# Mutations in a minibinder against Haloferax sigma-70

The target was RNA polymerase subunit sigma-70 from Haloferax, possibly a single domain of it.

Target sequence: MDSNIITEVYALPERLGLPYAFTRIDAVYIWTLGGYQVARNPDDYPIFVAVLESDVSSWQSFFEEYHIPSAFERQPETEVEGPLQVVLEPRPNLSTTTVEGHPVITLQETLEYARENSCHFGSAIPVLQEQYDATEE

Starting minibinder: QNINYEAVYREAVRRLEAEGLLPGAVLRLEREEDEDYVIVRVHVEYPPGAPRPRRPRYIIAHFFRR

All structures and binding outcomes described here were computed predictions; none was measured.

## Step 1: R55K + F63P

R55K + F63P improved predicted binding and became the parent sequence. The starting binder could not be placed reliably on the target, but this variant could. Its loop residue Lys55 lay against target Thr32, Leu33 and Gly35 and hydrogen-bonded to the Leu33 backbone, while Pro63, on its third strand, met target Val38. An amine suits an exposed carbonyl, and a proline ring suits a small hydrophobic neighbour, so either mutation may have helped.

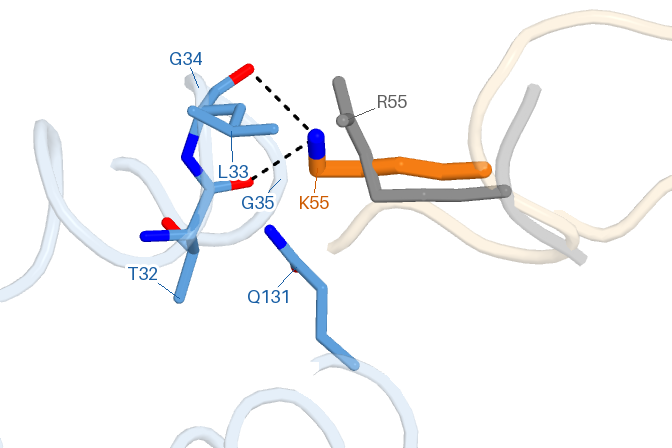
R55K beside target Thr32, Leu33 and Gly35, with the old side chain gray, the new one orange and target residues blue. In every panel, a dashed line is a polar contact in that particular model; the discussion ignores those that don't recur across predictions.

## Step 2: R54K + I60T

R54K + I60T ranked worse than the parent sequence and was discarded. Binder Arg54 had formed a salt bridge with target Glu100, and binder Ile60 had grazed target Gln37 and Ala39. Although lysine preserved the charge, the variant had no dependable binding mode, and this step could not separate the two mutations.

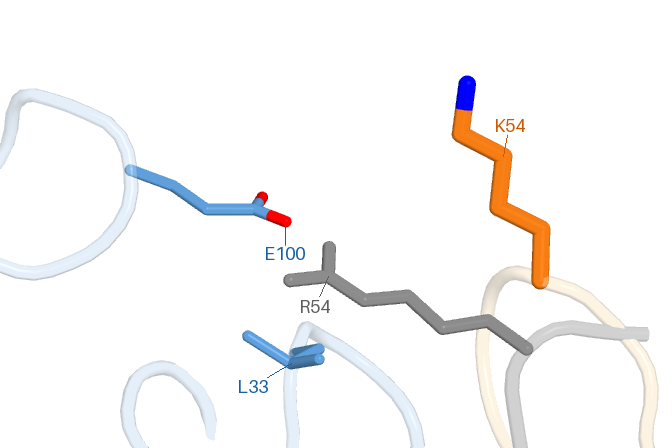
R54K with target Leu33 and Glu100.

## Step 3: I60T

I60T alone was predicted to destabilize the complex and was not kept. The binder's placement became uncertain, despite how lightly isoleucine had touched target Gln37 and Ala39. Threonine is similarly branched but smaller and more polar, so hydrophobic bulk may have mattered here.

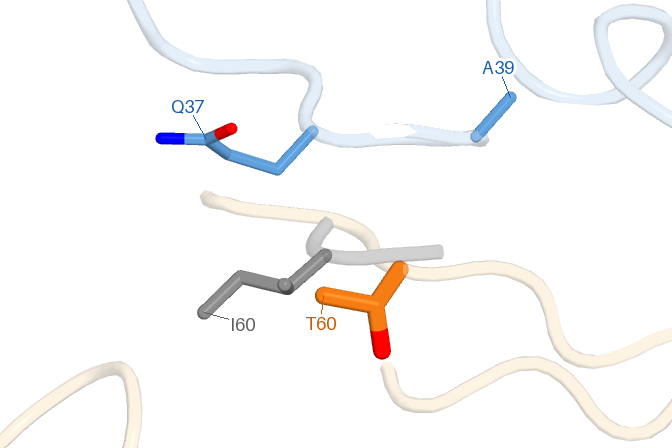
I60T near target Gln37 and Ala39.

## Step 4: R41H + K55R

Predicted binding was weaker with R41H + K55R, so the parent sequence stayed. Arg41, on the binder's second strand, had hydrogen-bonded to target Tyr36, Ser123 and the Cys119 backbone; binder Lys55 had bonded to the backbone of target Leu33. Histidine's shorter reach or the return of a bulkier group at position 55 could explain why no clear arrangement emerged.

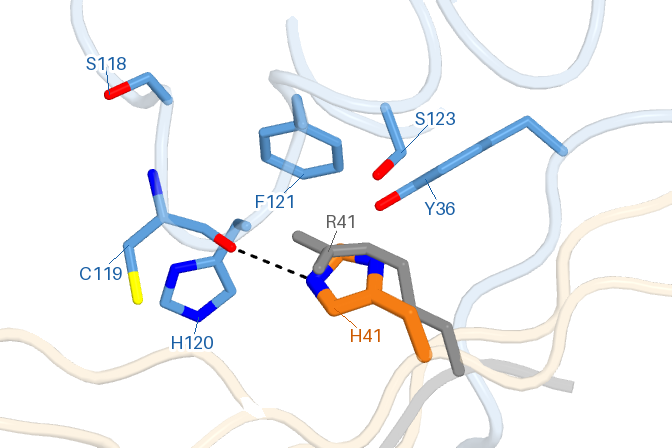
R41H among target Tyr36, Cys119 and Ser123.

## Step 5: Y37L + I39Y

Y37L + I39Y ranked far worse and was dropped. Binder Tyr37 had rested on target His120, and Ile39 on target Cys119 and His120. The variant found no well-defined position. Exchanging the aromatic and aliphatic side chains plausibly spoiled the second strand's fit against this target helix.

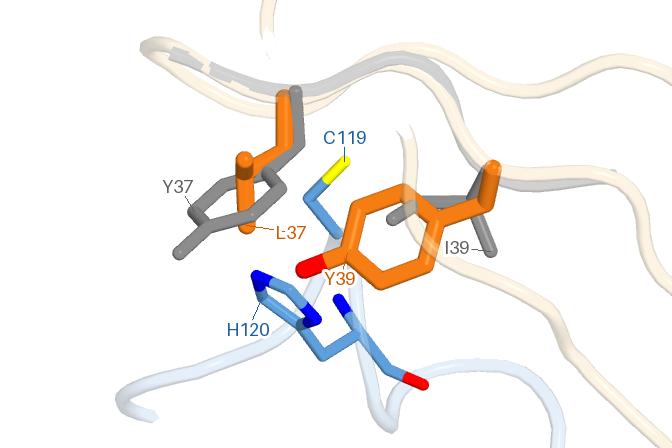
Y37L + I39Y overlaid on the parent's pose, beside target Cys119 and His120.

## Step 6: I59Y

I59Y reduced predicted binding and was set aside. Binder Ile59 had paired through its backbone with target Gly35 and Gln37 while its side chain leaned on target Tyr36. With tyrosine, the docking was unresolved. Since tyrosine can make the same backbone bonds, its larger ring may have fitted poorly in these surroundings.

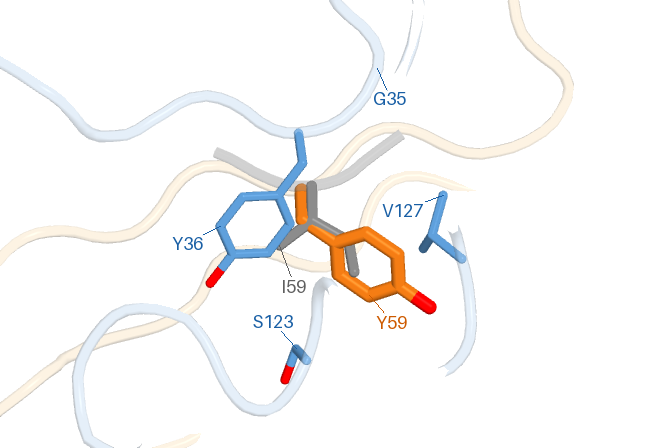
I59Y with target Gly35, Tyr36, Ser123 and Val127.

## Step 7: R15F + R41H

With R15F + R41H the modelled interface deteriorated, and the parent sequence was retained. Arg15, on the binder's helix, had contacted target Met1 and Ala39, while Arg41 had bonded to target Tyr36, Cys119 and Ser123. Replacing both long, charged side chains with rings left the pose in doubt, but neither mutation could be singled out.

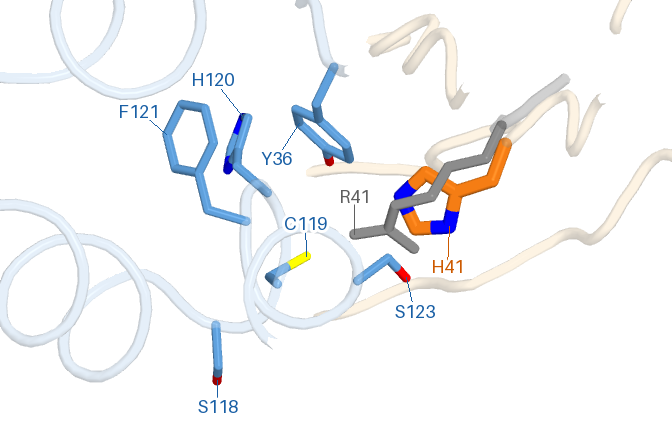
R41H facing target Tyr36, Cys119 and Ser123.

## Step 8: R14W + R41I

R14W + R41I ranked worse and was not carried forward. Binder Arg14 had only brushed target Met1 and Asp2, and isoleucine could not reproduce Arg41's hydrogen bonds around target Ser123. The variant lacked a reliable placement, perhaps because those bonds went uncompensated or because tryptophan was too bulky.

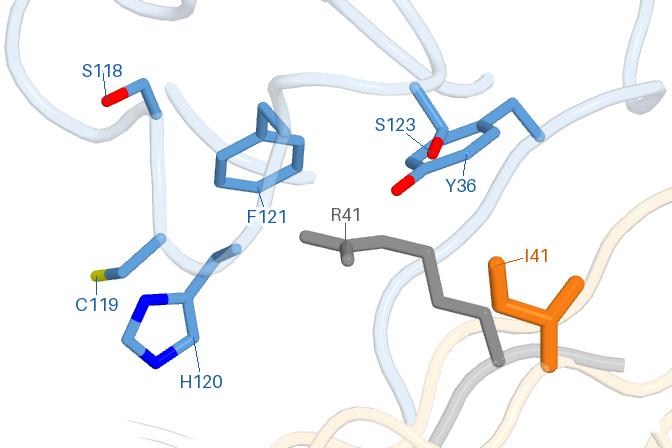
R41I near target Tyr36, Cys119 and Ser123.

## Step 9: I39V

I39V was predicted to stabilize the complex and entered the parent sequence. Valine kept isoleucine's contacts with target Cys119 and His120. Elsewhere, binder Pro63 gained contact with target His120, and the salt bridge from binder Arg54 to target Glu100 disappeared. Removing one carbon may have let the sheet settle better against the target helix; the salt bridge was apparently dispensable.

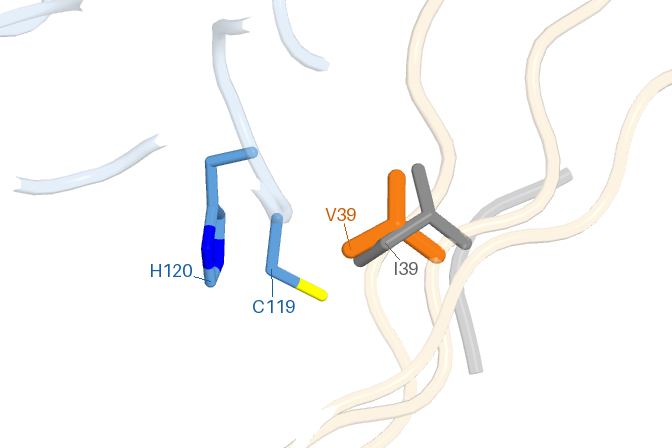
I39V against target Cys119 and His120.

## Step 10: Y37R + P63Y

Predicted binding was much weaker for Y37R + P63Y, which was rejected. Binder Tyr37 and Pro63 had both touched target His120, with proline also meeting target Val38. No trustworthy pose remained. A positive charge at one position, a large ring at the other, or both may have disrupted the packing around the histidine.

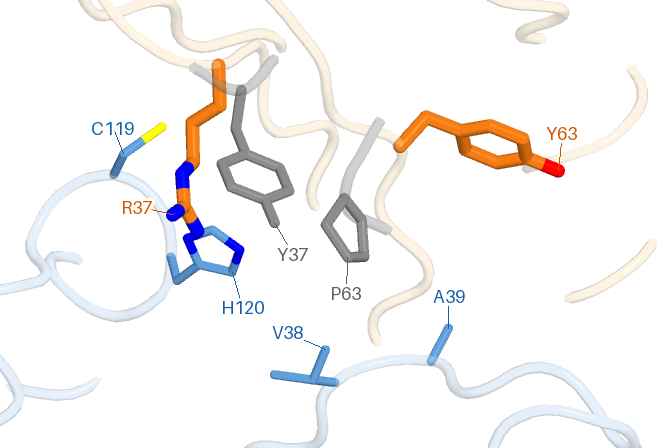
Y37R + P63Y superimposed on the parent's pose, with target Val38 and His120.

## Step 11: E32K + H62F

The modelled interface improved with E32K + H62F, and both mutations were adopted. Binder Lys32 touched target Cys119 more lightly than glutamate had, Phe62 took over histidine's contact with target Ala39, and binder Arg41 gained contact with target Gly122. Phenylalanine may have been a better nonpolar partner for alanine's methyl group, although the charge reversal at position 32 could also have contributed.

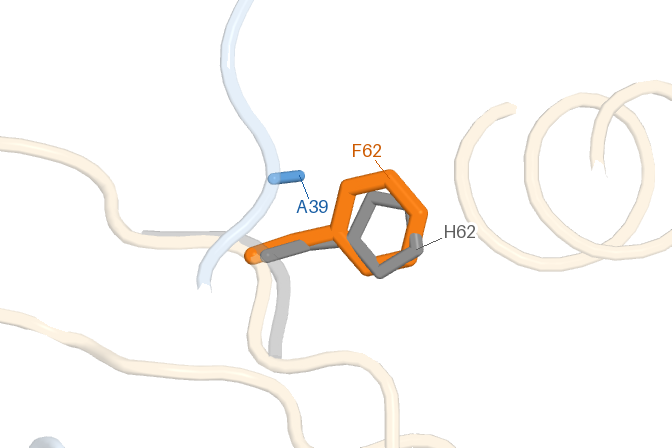
H62F beside target Ala39.

## Step 12: R57Y + I59T

R57Y + I59T was predicted to destabilize the complex severely and was discarded. Binder Arg57 had formed a salt bridge with target Glu130, which tyrosine could not replace. Threonine offered less hydrophobic surface to target Tyr36 than binder Ile59 had. Either loss on the third strand might account for the variant's uncertain placement.

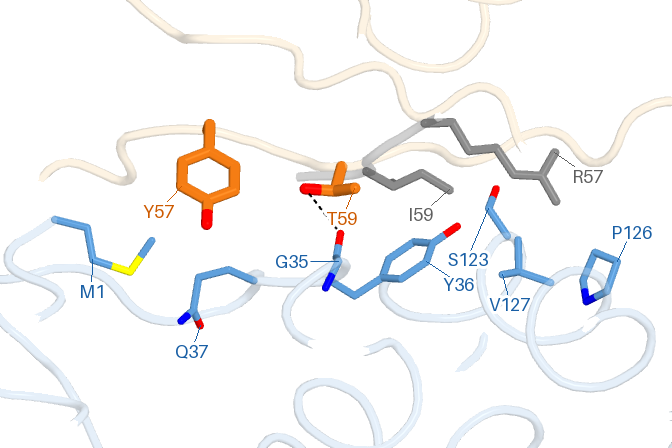
R57Y + I59T with target Gly35, Tyr36, Gln37 and Val127.

## Step 13: Y37R + V39E

Y37R + V39E greatly reduced predicted binding, leaving the parent sequence as it was. Binder Tyr37 and Val39 had together covered target Cys119 and His120, whereas the variant had no settled binding mode. Burying charged groups means stripping away their water, a cost this patch probably could not repay.

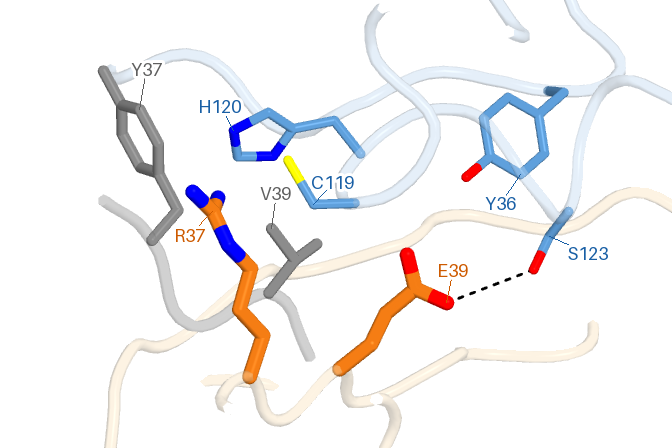
Y37R + V39E near target Tyr36, Cys119, His120 and Ser123.

## Step 14: D34E + P63F

D34E + P63F ranked far worse and was not kept. Binder Asp34 had lain against target Cys119, and Pro63 against target Val38 and His120; the variant could not be positioned with confidence. As in step 10, an aromatic ring at position 63 accompanied a large loss, suggesting a preference for compact proline, though a second mutation was present each time.

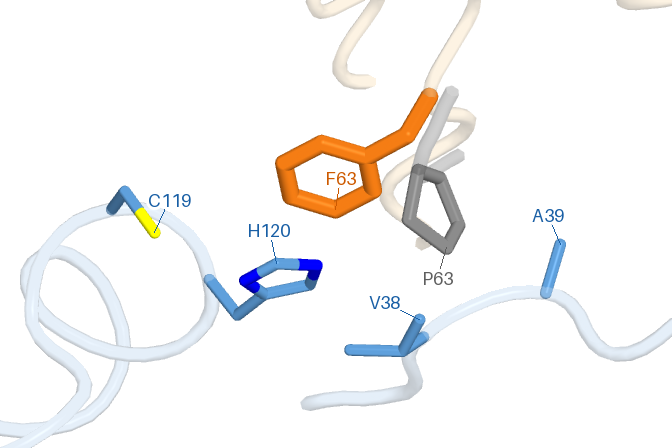
P63F among target Val38, Ala39, Cys119 and His120.

## Step 15: R41L + I59Y

Predicted binding was stronger with R41L + I59Y, which became the parent sequence. Binder Arg41 had hydrogen-bonded to target Ser123 and the backbones of Ser118 and Cys119; leucine instead nestled against target Tyr36. Binder Tyr59 preserved the backbone pairing with target Gly35 and Gln37 and the contact with Tyr36, and also reached Val127. Target Ser123 gained a new hydrogen-bond partner in binder Lys32.

I59Y alone had ranked worse in step 6, so its effect seemed to depend on context. Leucine may have made room for the ring while Lys32 took over part of arginine's polar role. However, the parent sequence had also acquired I39V, E32K and H62F since then, so leucine's contribution was not isolated.

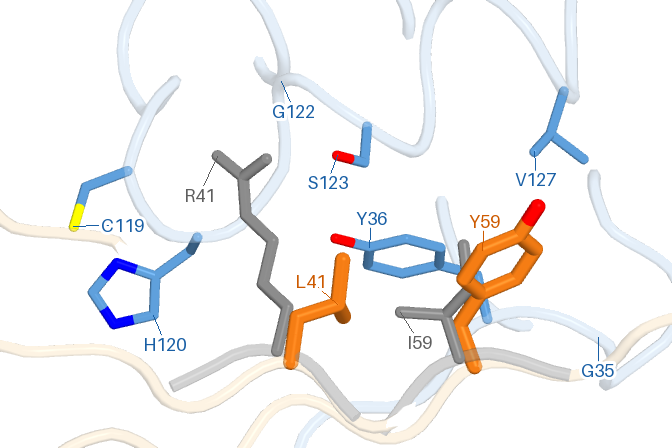
R41L + I59Y with target Tyr36, Ser123 and Val127.

## Step 16: V39A + K55R

The modelled interface deteriorated sharply with V39A + K55R, and the pair was dropped. Binder Ala39 scarcely reached target Cys119 and His120, which valine had covered. Binder Arg55 kept lysine's contacts with target Gly35 and the Thr32 backbone and added a hydrogen bond to Gln131. Binder Tyr37 also gained contact with target Cys119, and Arg54 recovered its salt bridge to target Glu100. Lost packing at position 39 may have outweighed these additions, although a cost from K55R could not be excluded.

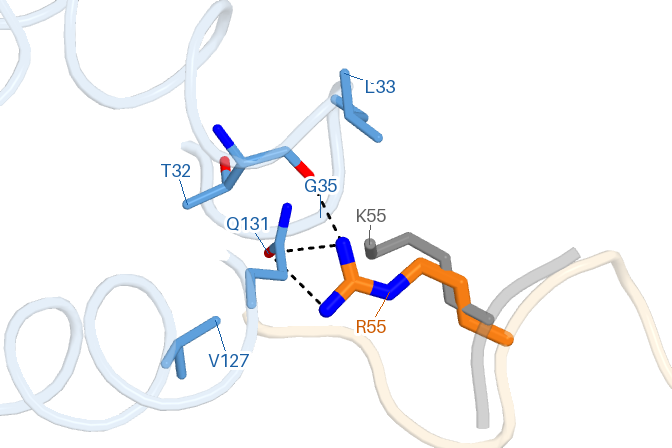
K55R beside target Thr32, Gly35 and Gln131.

## The resulting binder and the target's preferences

The best design came from step 15 and carried E32K + I39V + R41L + R55K + I59Y + H62F + F63P. It ranked far better than the start, and its interface was predicted with confidence.

Final sequence: QNINYEAVYREAVRRLEAEGLLPGAVLRLERKEDEDYVVVLVHVEYPPGAPRPRKPRYYIAFPFRR

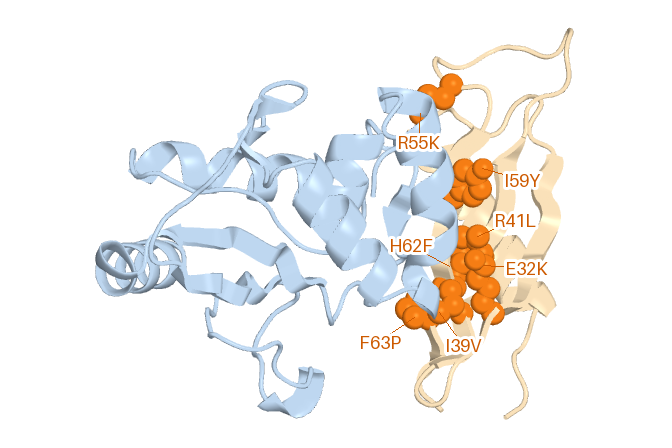
The final complex, with the target pale blue, the binder pale orange and side chains that differ from the start as orange spheres.

The predictions favored a binder strand paired with the target, through backbone hydrogen bonds from binder Tyr59 and Ala61 to target Gly35, Gln37 and Ala39. Nonpolar binder side chains accompanied this pairing: Ile60 and Phe62 at target Ala39, and Pro63 at target Val38 and His120.

Against target Cys119 and His120, they favored an aromatic residue at binder position 37 and a modest branched one at 39, where valine outranked isoleucine. Target Tyr36 was best served by binder Leu41 and Tyr59 together. Polar contacts completed the modelled interface, from binder Lys32 to target Ser123, and from binder Lys55 and Arg15 to the backbones of target Thr32 and Arg40, respectively.

The predictions disfavored threonine at binder position 60, and Tyr59 in the earlier background containing Arg41. On the less certain evidence of paired mutations, they also disfavored leucine or arginine at 37, alanine, tyrosine or glutamate at 39, arginine at 55 and aromatic rings at 63. Overall, they appeared to reward snug packing around the paired strand more than additional salt bridges or side-chain hydrogen bonds.